# Tuning a minibinder against Csm2

The target is the CRISPR system Cms protein Csm2, from Clostridia.

Target sequence: MKTEDYVGKAERLMEYLSEVITTSKIRDLLSQVNELYNDIILESGETLDKKYVEAIRHLKVRMIYDAGRDRQDRLTRDERRNPKLRDGKLRYFFNETGLLDMVNDIGNSRQKFLEYCRYFEALVAYHKFYGGK

Starting binder: LSERKKRKFRKFFADLQALVVEVEADVARKRAAAPGGERRPLRPFMTNQQQGDLRAYRVGLEFYIEQAGSATPAQADTLRRVNRLLA

A model of the two together, with the target as the first chain:
Amino acid sequence: MKTEDYVGKAERLMEYLSEVITTSKIRDLLSQVNELYNDIILESGETLDKKYVEAIRHLKVRMIYDAGRDRQDRLTRDERRNPKLRDGKLRYFFNETGLLDMVNDIGNSRQKFLEYCRYFEALVAYHKFYGGK
Amino acid sequence: LSERKKRKFRKFFADLQALVVEVEADVARKRAAAPGGERRPLRPFMTNQQQGDLRAYRVGLEFYIEQAGSATPAQADTLRRVNRLLA
């Protein structure tokens, strides 16, 4: 039920985004999220300790850094003329999926972090499903 | 489920089956080498990437089964093995 809301969105997005991000990059990002997930699922309260809020913030900083390094990487001549890709494929991917902005919505909520993880997992699933390279 | 989605799923599922075999072997090796390993859960013996990949594949497999209305025996077996690894 909750999974279907995120999974359906992820499927629709990845139909056109699968070529925008590499398998290596999206799996690397999910791995970092999973590391934090493993620590957070051991906590019993619904309000995350400040150390986890800070770790989630660091995840966002990492995503921003990665997008900055990706600006012109692998753009063809035609792609460089596309206004949606002006800031790079990874930034476009984050803009379309909402992955970067949604980090702010987590705040100190354990439940919202777990929902973020499930959405990210769905994106990775459909990246593989639709033939991401 | 369109024929296009069924074709894409065949590769997706084959890749998942291969990953499960690989991870099961890796976990078994690591548990055998660890003190008290056979009494410990399996998940800590996987890398963060392996866990993330399996969780992602599980989402895709579960949704495909839901859309198809039922799981084949191979799909059900694979899902059980993934759930055991991630338990």
């Amino acid at each position: 039920m909750k999974t279907e809301d995120y999974v359906g969105k992820a499927e629709r997005l990845m139909e056109y985004l699968s070529e925008v991000i590499t398998t290596s990059k999206i799996r690397d990002l999910l791995s970092q999220v999973n590391e934090l997930y493993n620590d957070i699922i051991l906590e019993s309260g619904e309000t995350l300790d400040k150390k986890y809020v800070e770790a989630i913030r660091h995840l966002k900083v990492r995503m921003i850094y990665d997008a900055g390094r990706d600006r012109q990487d692998r753009l063809t001549r035609d792609e460089r003329r596309n206004p949606k890709l002006r800031d790079g494929k990874l930034r476009y991917f984050f803009n379309e999926t909402g992955l970067l902005d949604m980090v702010n919505d987590i705040g100190n909520s354990r439940q919202k972090f777990l929902e973020y993880c499930r959405y990210f997992e769905a994106l990775v699933a459909y990246h593989k499903f639709y033939g991401g390279k | 489920l369109s024929e296009r989605k069924k074709r894409k799923f065949r590769k997706f599922f084959a890749d998942l089956q291969a990953l499960v075999v690989e991870v099961e072997a890796d976990v078994a090796r690591k548990r055998a080498a660890a003190p008290g390993g056979e009494r410990r859960p399996l998940r800590p013996f996987m890398t963060n990437q392996q866990q993330g990949d399996l969780r992602a594949y599980r989402v895709g497999l579960e949704f495909y089964i839901e859309q198809a209305g039922s799981a084949t025996p191979a799909q059900a077996d694979t899902l059980r093995r993934v759930n055991r690894l991630l338990a």

Nothing here was measured: all structures and changes in binding are a model's predictions.

1. What does F9K do? F9, in the binder's first helix, rests against target F129. Predicted binding is greatly reduced. Lysine still reaches F129, but binder K5 and K8 lose hold of that ring, and K5 loses its salt bridge to target E11. A charged group probably suits this hydrophobic spot poorly.

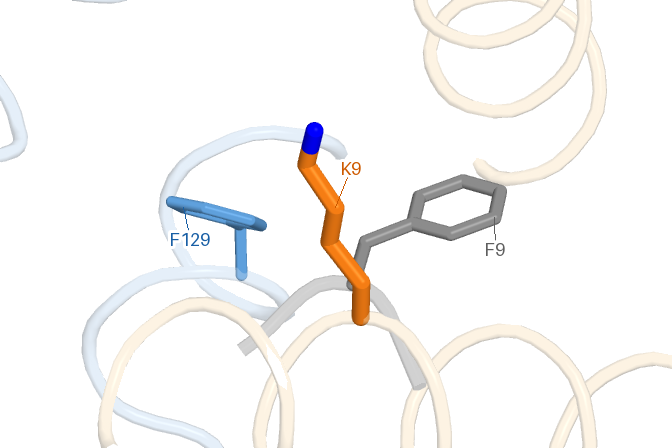
F9K beside target F129, with the old side chain in gray, the new one in orange and target residues in blue. Only one of the repeated predictions is pictured each time, with dashes for its possible hydrogen bonds; a bond that most other predictions lack is treated as absent in the text.

2. How does K5H/R43T/Q51N fare? K5 pairs with target E11 and touches F129, while loop residue R43 and second-helix Q51 hydrogen-bond to target N38. The variant is predicted to destabilize the complex. H5 trades the salt bridge for a hydrogen bond, T43 makes no lasting contact, and N51 only grazes the target. Shorter reach may be the problem, though no single mutation can be blamed.

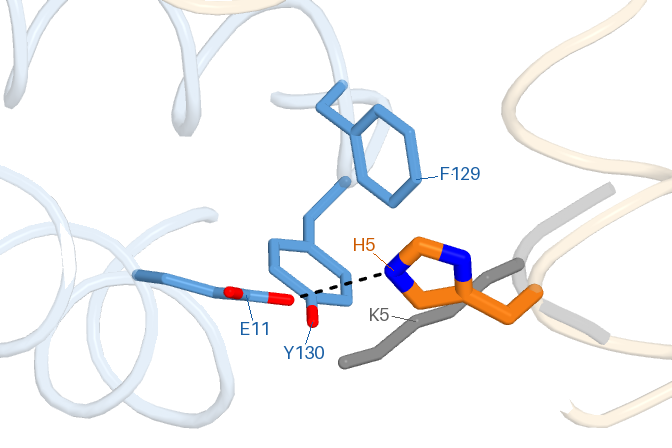
K5H with target E11, F129 and Y130.

3. What about F12M/R55L/F63L? F12 lies against target K128 and F129, and F63 against V7. R55, in the second helix, touches target Y37, hydrogen-bonds to N34 and forms a salt bridge with E121. The predicted effect is strongly negative. The model cannot place this binder reliably, so contacts cannot tell us which loss matters most.

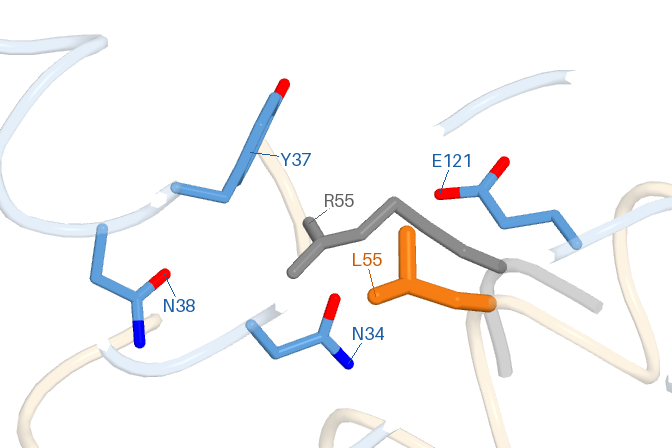
R55L with target N34, Y37, N38 and E121.

4. Does R4Y make a difference? R4, early in the first helix, has no persistent partner on the target. Predicted binding is essentially unchanged. The tyrosine meets target Y130 while binder K5 slips off F129, perhaps an even trade. The starting design remains the baseline.

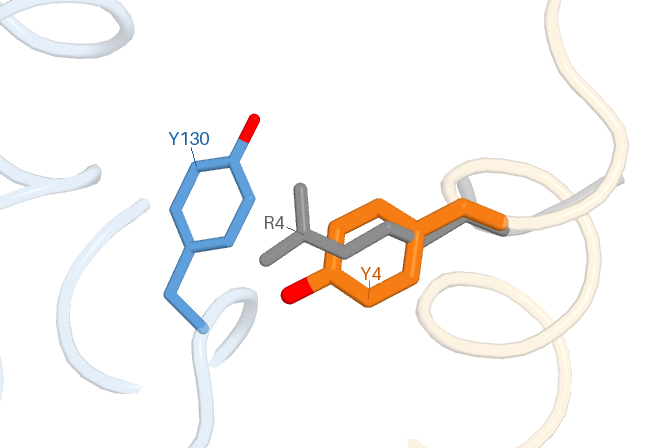
R4Y beside target Y130.

5. What happens with A56Q? A56, in the second helix, touches only target V124. Predicted binding is improved, and this variant becomes the baseline. Glutamine extends across target E121, V124, A125 and K128, apparently filling space that alanine leaves empty. Nearby, binder R55 gains a hydrogen bond to target N38 as R43 and Q51 lose theirs.

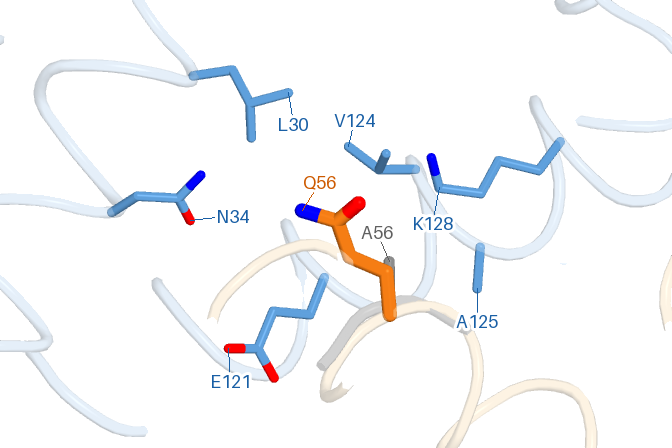
A56Q among target L30, N34, E121, V124, A125 and K128.

6. What comes of K8F/F9Y/N48K? K8 leans on target F129 and Y130, F9 touches F129, and N48, in the second helix, hydrogen-bonds to target N38. Predicted binding is much weaker, and no dependable bound arrangement emerges. Crowding around F129 or the loss of N48's bond could contribute, but these are guesses.

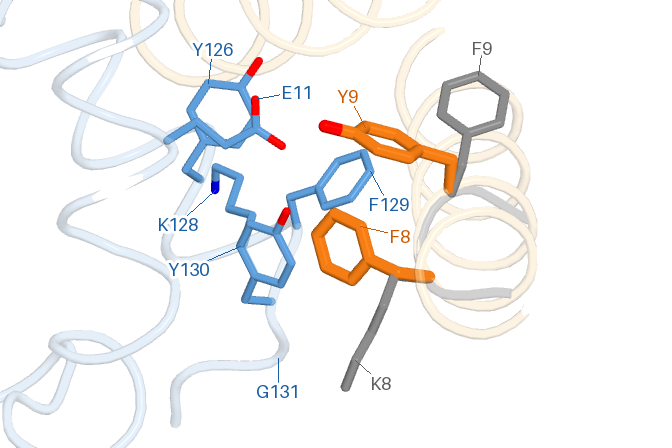
K8F and F9Y laid onto the baseline's pose, near target E11, Y126, K128, F129, Y130 and G131.

7. Where does F9Y/Q56A/F63H lead? F9 contacts target F129, Q56 spans E121, V124, A125 and K128, and F63, farther along the second helix, touches V7. The predicted effect is about neutral, so the baseline stays. Y9 and H63 keep their predecessors' partners, while A56 falls short of K128. Since this undoes the helpful A56Q, something else may be compensating.

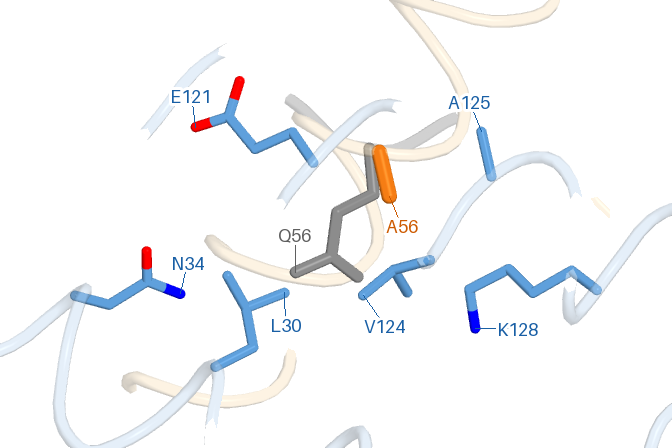
Q56A among target L30, N34, E121, V124, A125 and K128.

8. And F63H alone? The baseline's phenylalanine touches only target V7. This mutation is predicted to stabilize the complex and is carried forward. Histidine keeps V7 and adds a hydrogen bond to target Y126, suggesting that this site favors a ring with polar atoms. That gain may have offset Q56A in the previous variant.

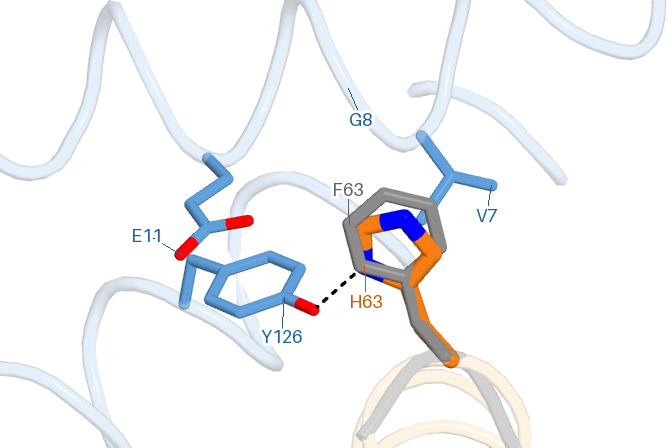
F63H with target V7, G8, E11 and Y126.

9. What is the effect of Y57D? Y57, in the second helix, lies against target K128. Predicted binding drops sharply. Aspartate forms a salt bridge with that lysine, but binder F12 and Q56 lose contact with it, and binder K8 leaves target Y130. The broad ring probably supports surrounding packing in a way the charge pair cannot.

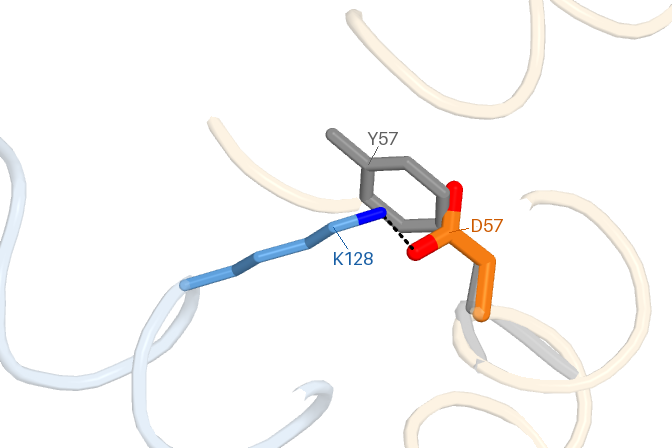
Y57D beside target K128.

10. How does R55M turn out? In the baseline, R55 lies along target Y37, hydrogen-bonds to N38 and forms a salt bridge with E121. The variant is predicted to destabilize the complex severely. Methionine only brushes E121, and binder N48 also loses its bond to N38. Length without arginine's charged, hydrogen-bonding tip seems insufficient.

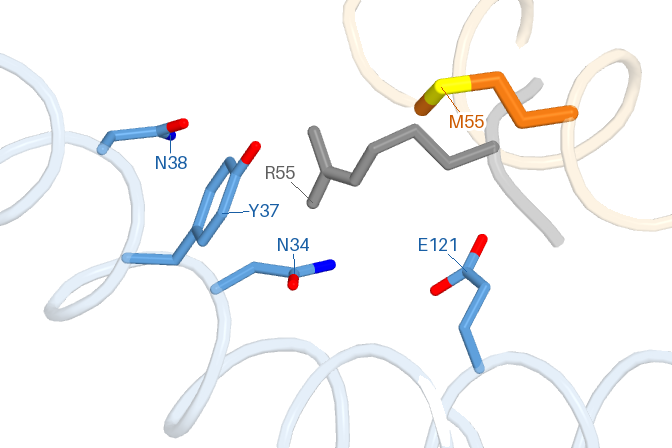
R55M with target N34, Y37, N38 and E121.

11. What does R55K give? The arginine being replaced links target Y37, N38 and E121. Predicted binding is weaker. Despite its positive charge, lysine hardly reaches E121, and binder N48 again lets go of N38. Arginine's longer reach and flat guanidinium group probably matter as well as its charge.

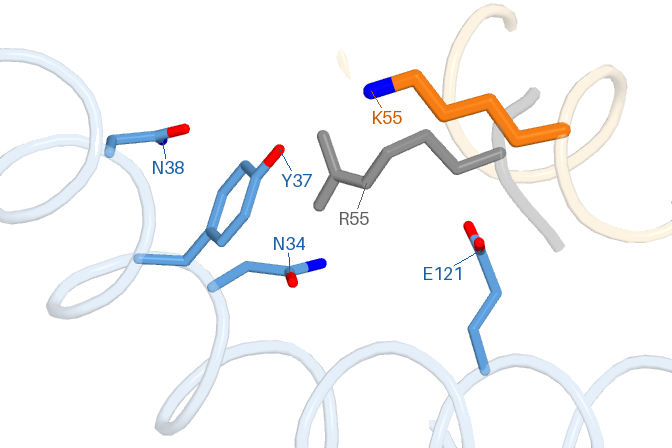
R55K with target N34, Y37, N38 and E121.

12. What about R43M/N48K/R55K? R43 now just skims target I41, N48 bonds to N38, and R55 engages Y37, N38 and E121. The predicted effect is negative. Neither M43 nor K48 finds a stable partner, and K55 scarcely meets E121. The outcome resembles R55K alone, so that mutation could account for it.

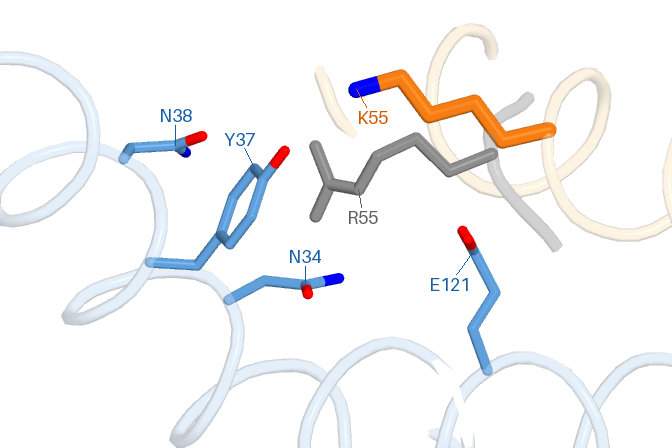
R55K, within the triple variant, with target N34, Y37, N38 and E121.

13. How does R55H compare? Again the starting point is arginine's network with target Y37, N38 and E121. Predicted binding is far weaker. Histidine touches E121 without a salt bridge, and binder N48 loses its bond to N38, although Q56 gains one to E121. The short, mostly neutral ring seems unable to span the site.

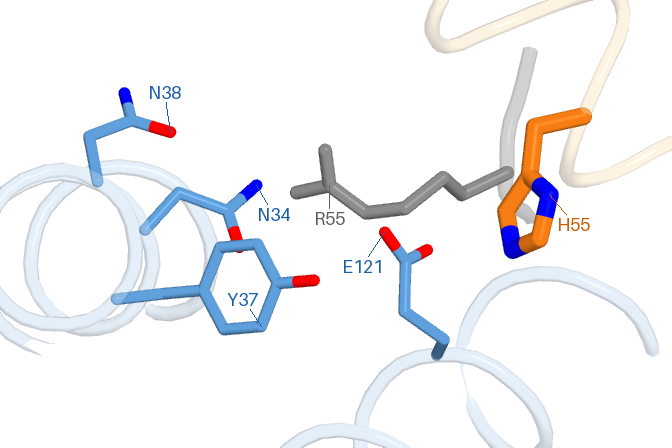
R55H with target N34, Y37, N38 and E121.

14. What follows from K8L/F9M/V59I? K8 touches target F129 and Y130, F9 touches F129, and V59, in the second helix, sits against V7, A122 and A125. Predicted binding is stronger, making this the new baseline. L8 and M9 keep the same partners, while I59 also reaches target E121. A snugger hydrophobic fit is plausible, but the three contributions are not separated here.

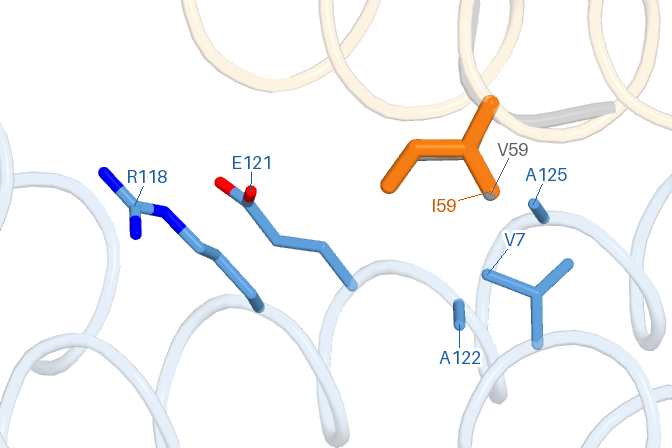
V59I among target V7, R118, E121, A122 and A125.

15. What does the reversal L8K do? L8 rests on target F129 and Y130. Predicted binding is about the same, and the baseline keeps leucine. Lysine touches both rings too, presumably through its hydrocarbon stem. The previous gain therefore more likely comes from F9M, V59I or both.

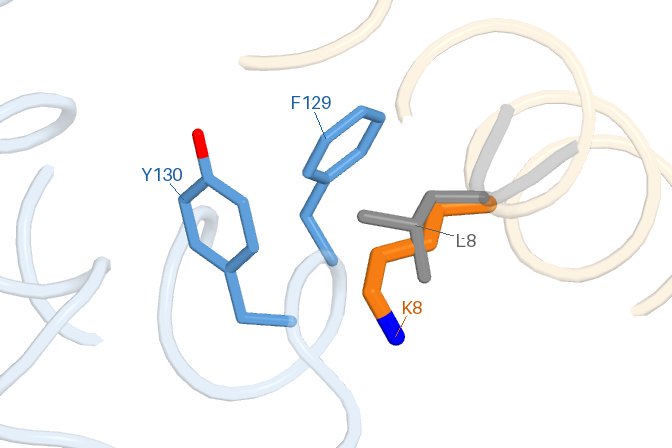
L8K beside target F129 and Y130.

16. What is the result of R55A? R55 still ties together target Y37, N38 and E121. Predicted binding is reduced. Alanine makes only marginal contact with E121, and binder N48 loses its bond to N38, consistent with arginine organizing this polar patch. The contacts don't explain why alanine costs less than methionine or histidine did on the earlier baseline.

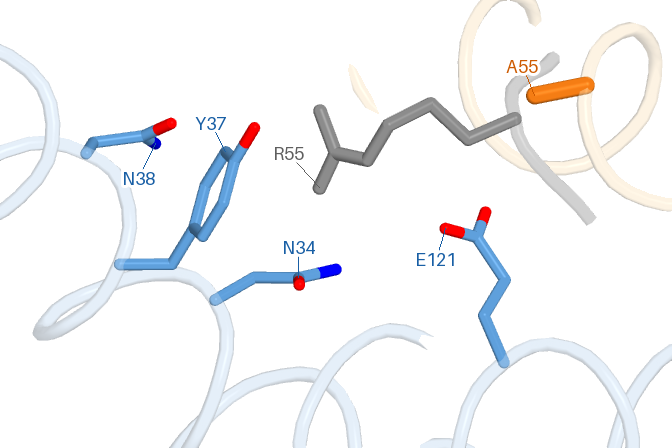
R55A with target N34, Y37, N38 and E121.

The best design is variant 14, which carries K8L/F9M/A56Q/V59I/F63H. Its predicted binding is much stronger than the starting design's, and its interface is modelled with confidence.

Final binder: LSERKKRLMRKFFADLQALVVEVEADVARKRAAAPGGERRPLRPFMTNQQQGDLRQYRIGLEHYIEQAGSATPAQADTLRRVNRLLA

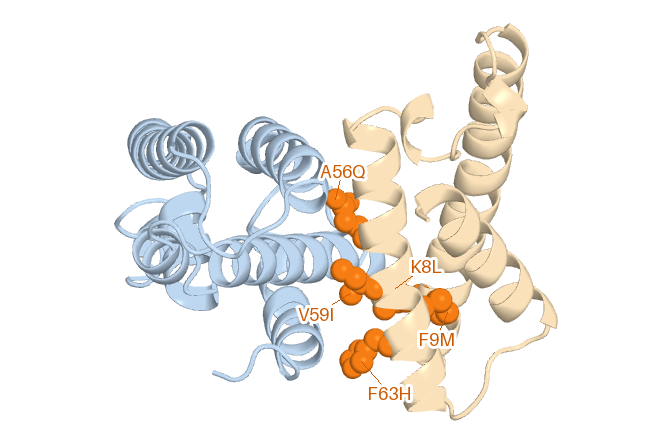
The final complex, with the target in pale blue, the binder in pale orange and side chains that differ from the start as orange spheres.

So what does Csm2 want from a binder? On the second helix, the predictions favor arginine at 55, linking target Y37, N38 and E121, with binder N48 also bonding to N38. They favor glutamine over alanine at 56 to cover the surface around target V124, tyrosine at 57 against K128, and histidine at 63 to touch V7 and bond to Y126. Isoleucine at 59 fits beside target A122 and A125, though it was never tested alone.

On the first helix, the favored designs cover target F129 with a hydrophobic residue at 9, either methionine or phenylalanine, and with F12, while binder K5 pairs with target E11. The evidence for F12 and K5 comes only from contacts and combined mutations. Position 8 takes leucine or lysine about equally well.

The predictions argue against lysine at 9, aspartate at 57 and every replacement tried for R55. A new salt bridge or a conserved charge is not enough when the surrounding contacts are lost.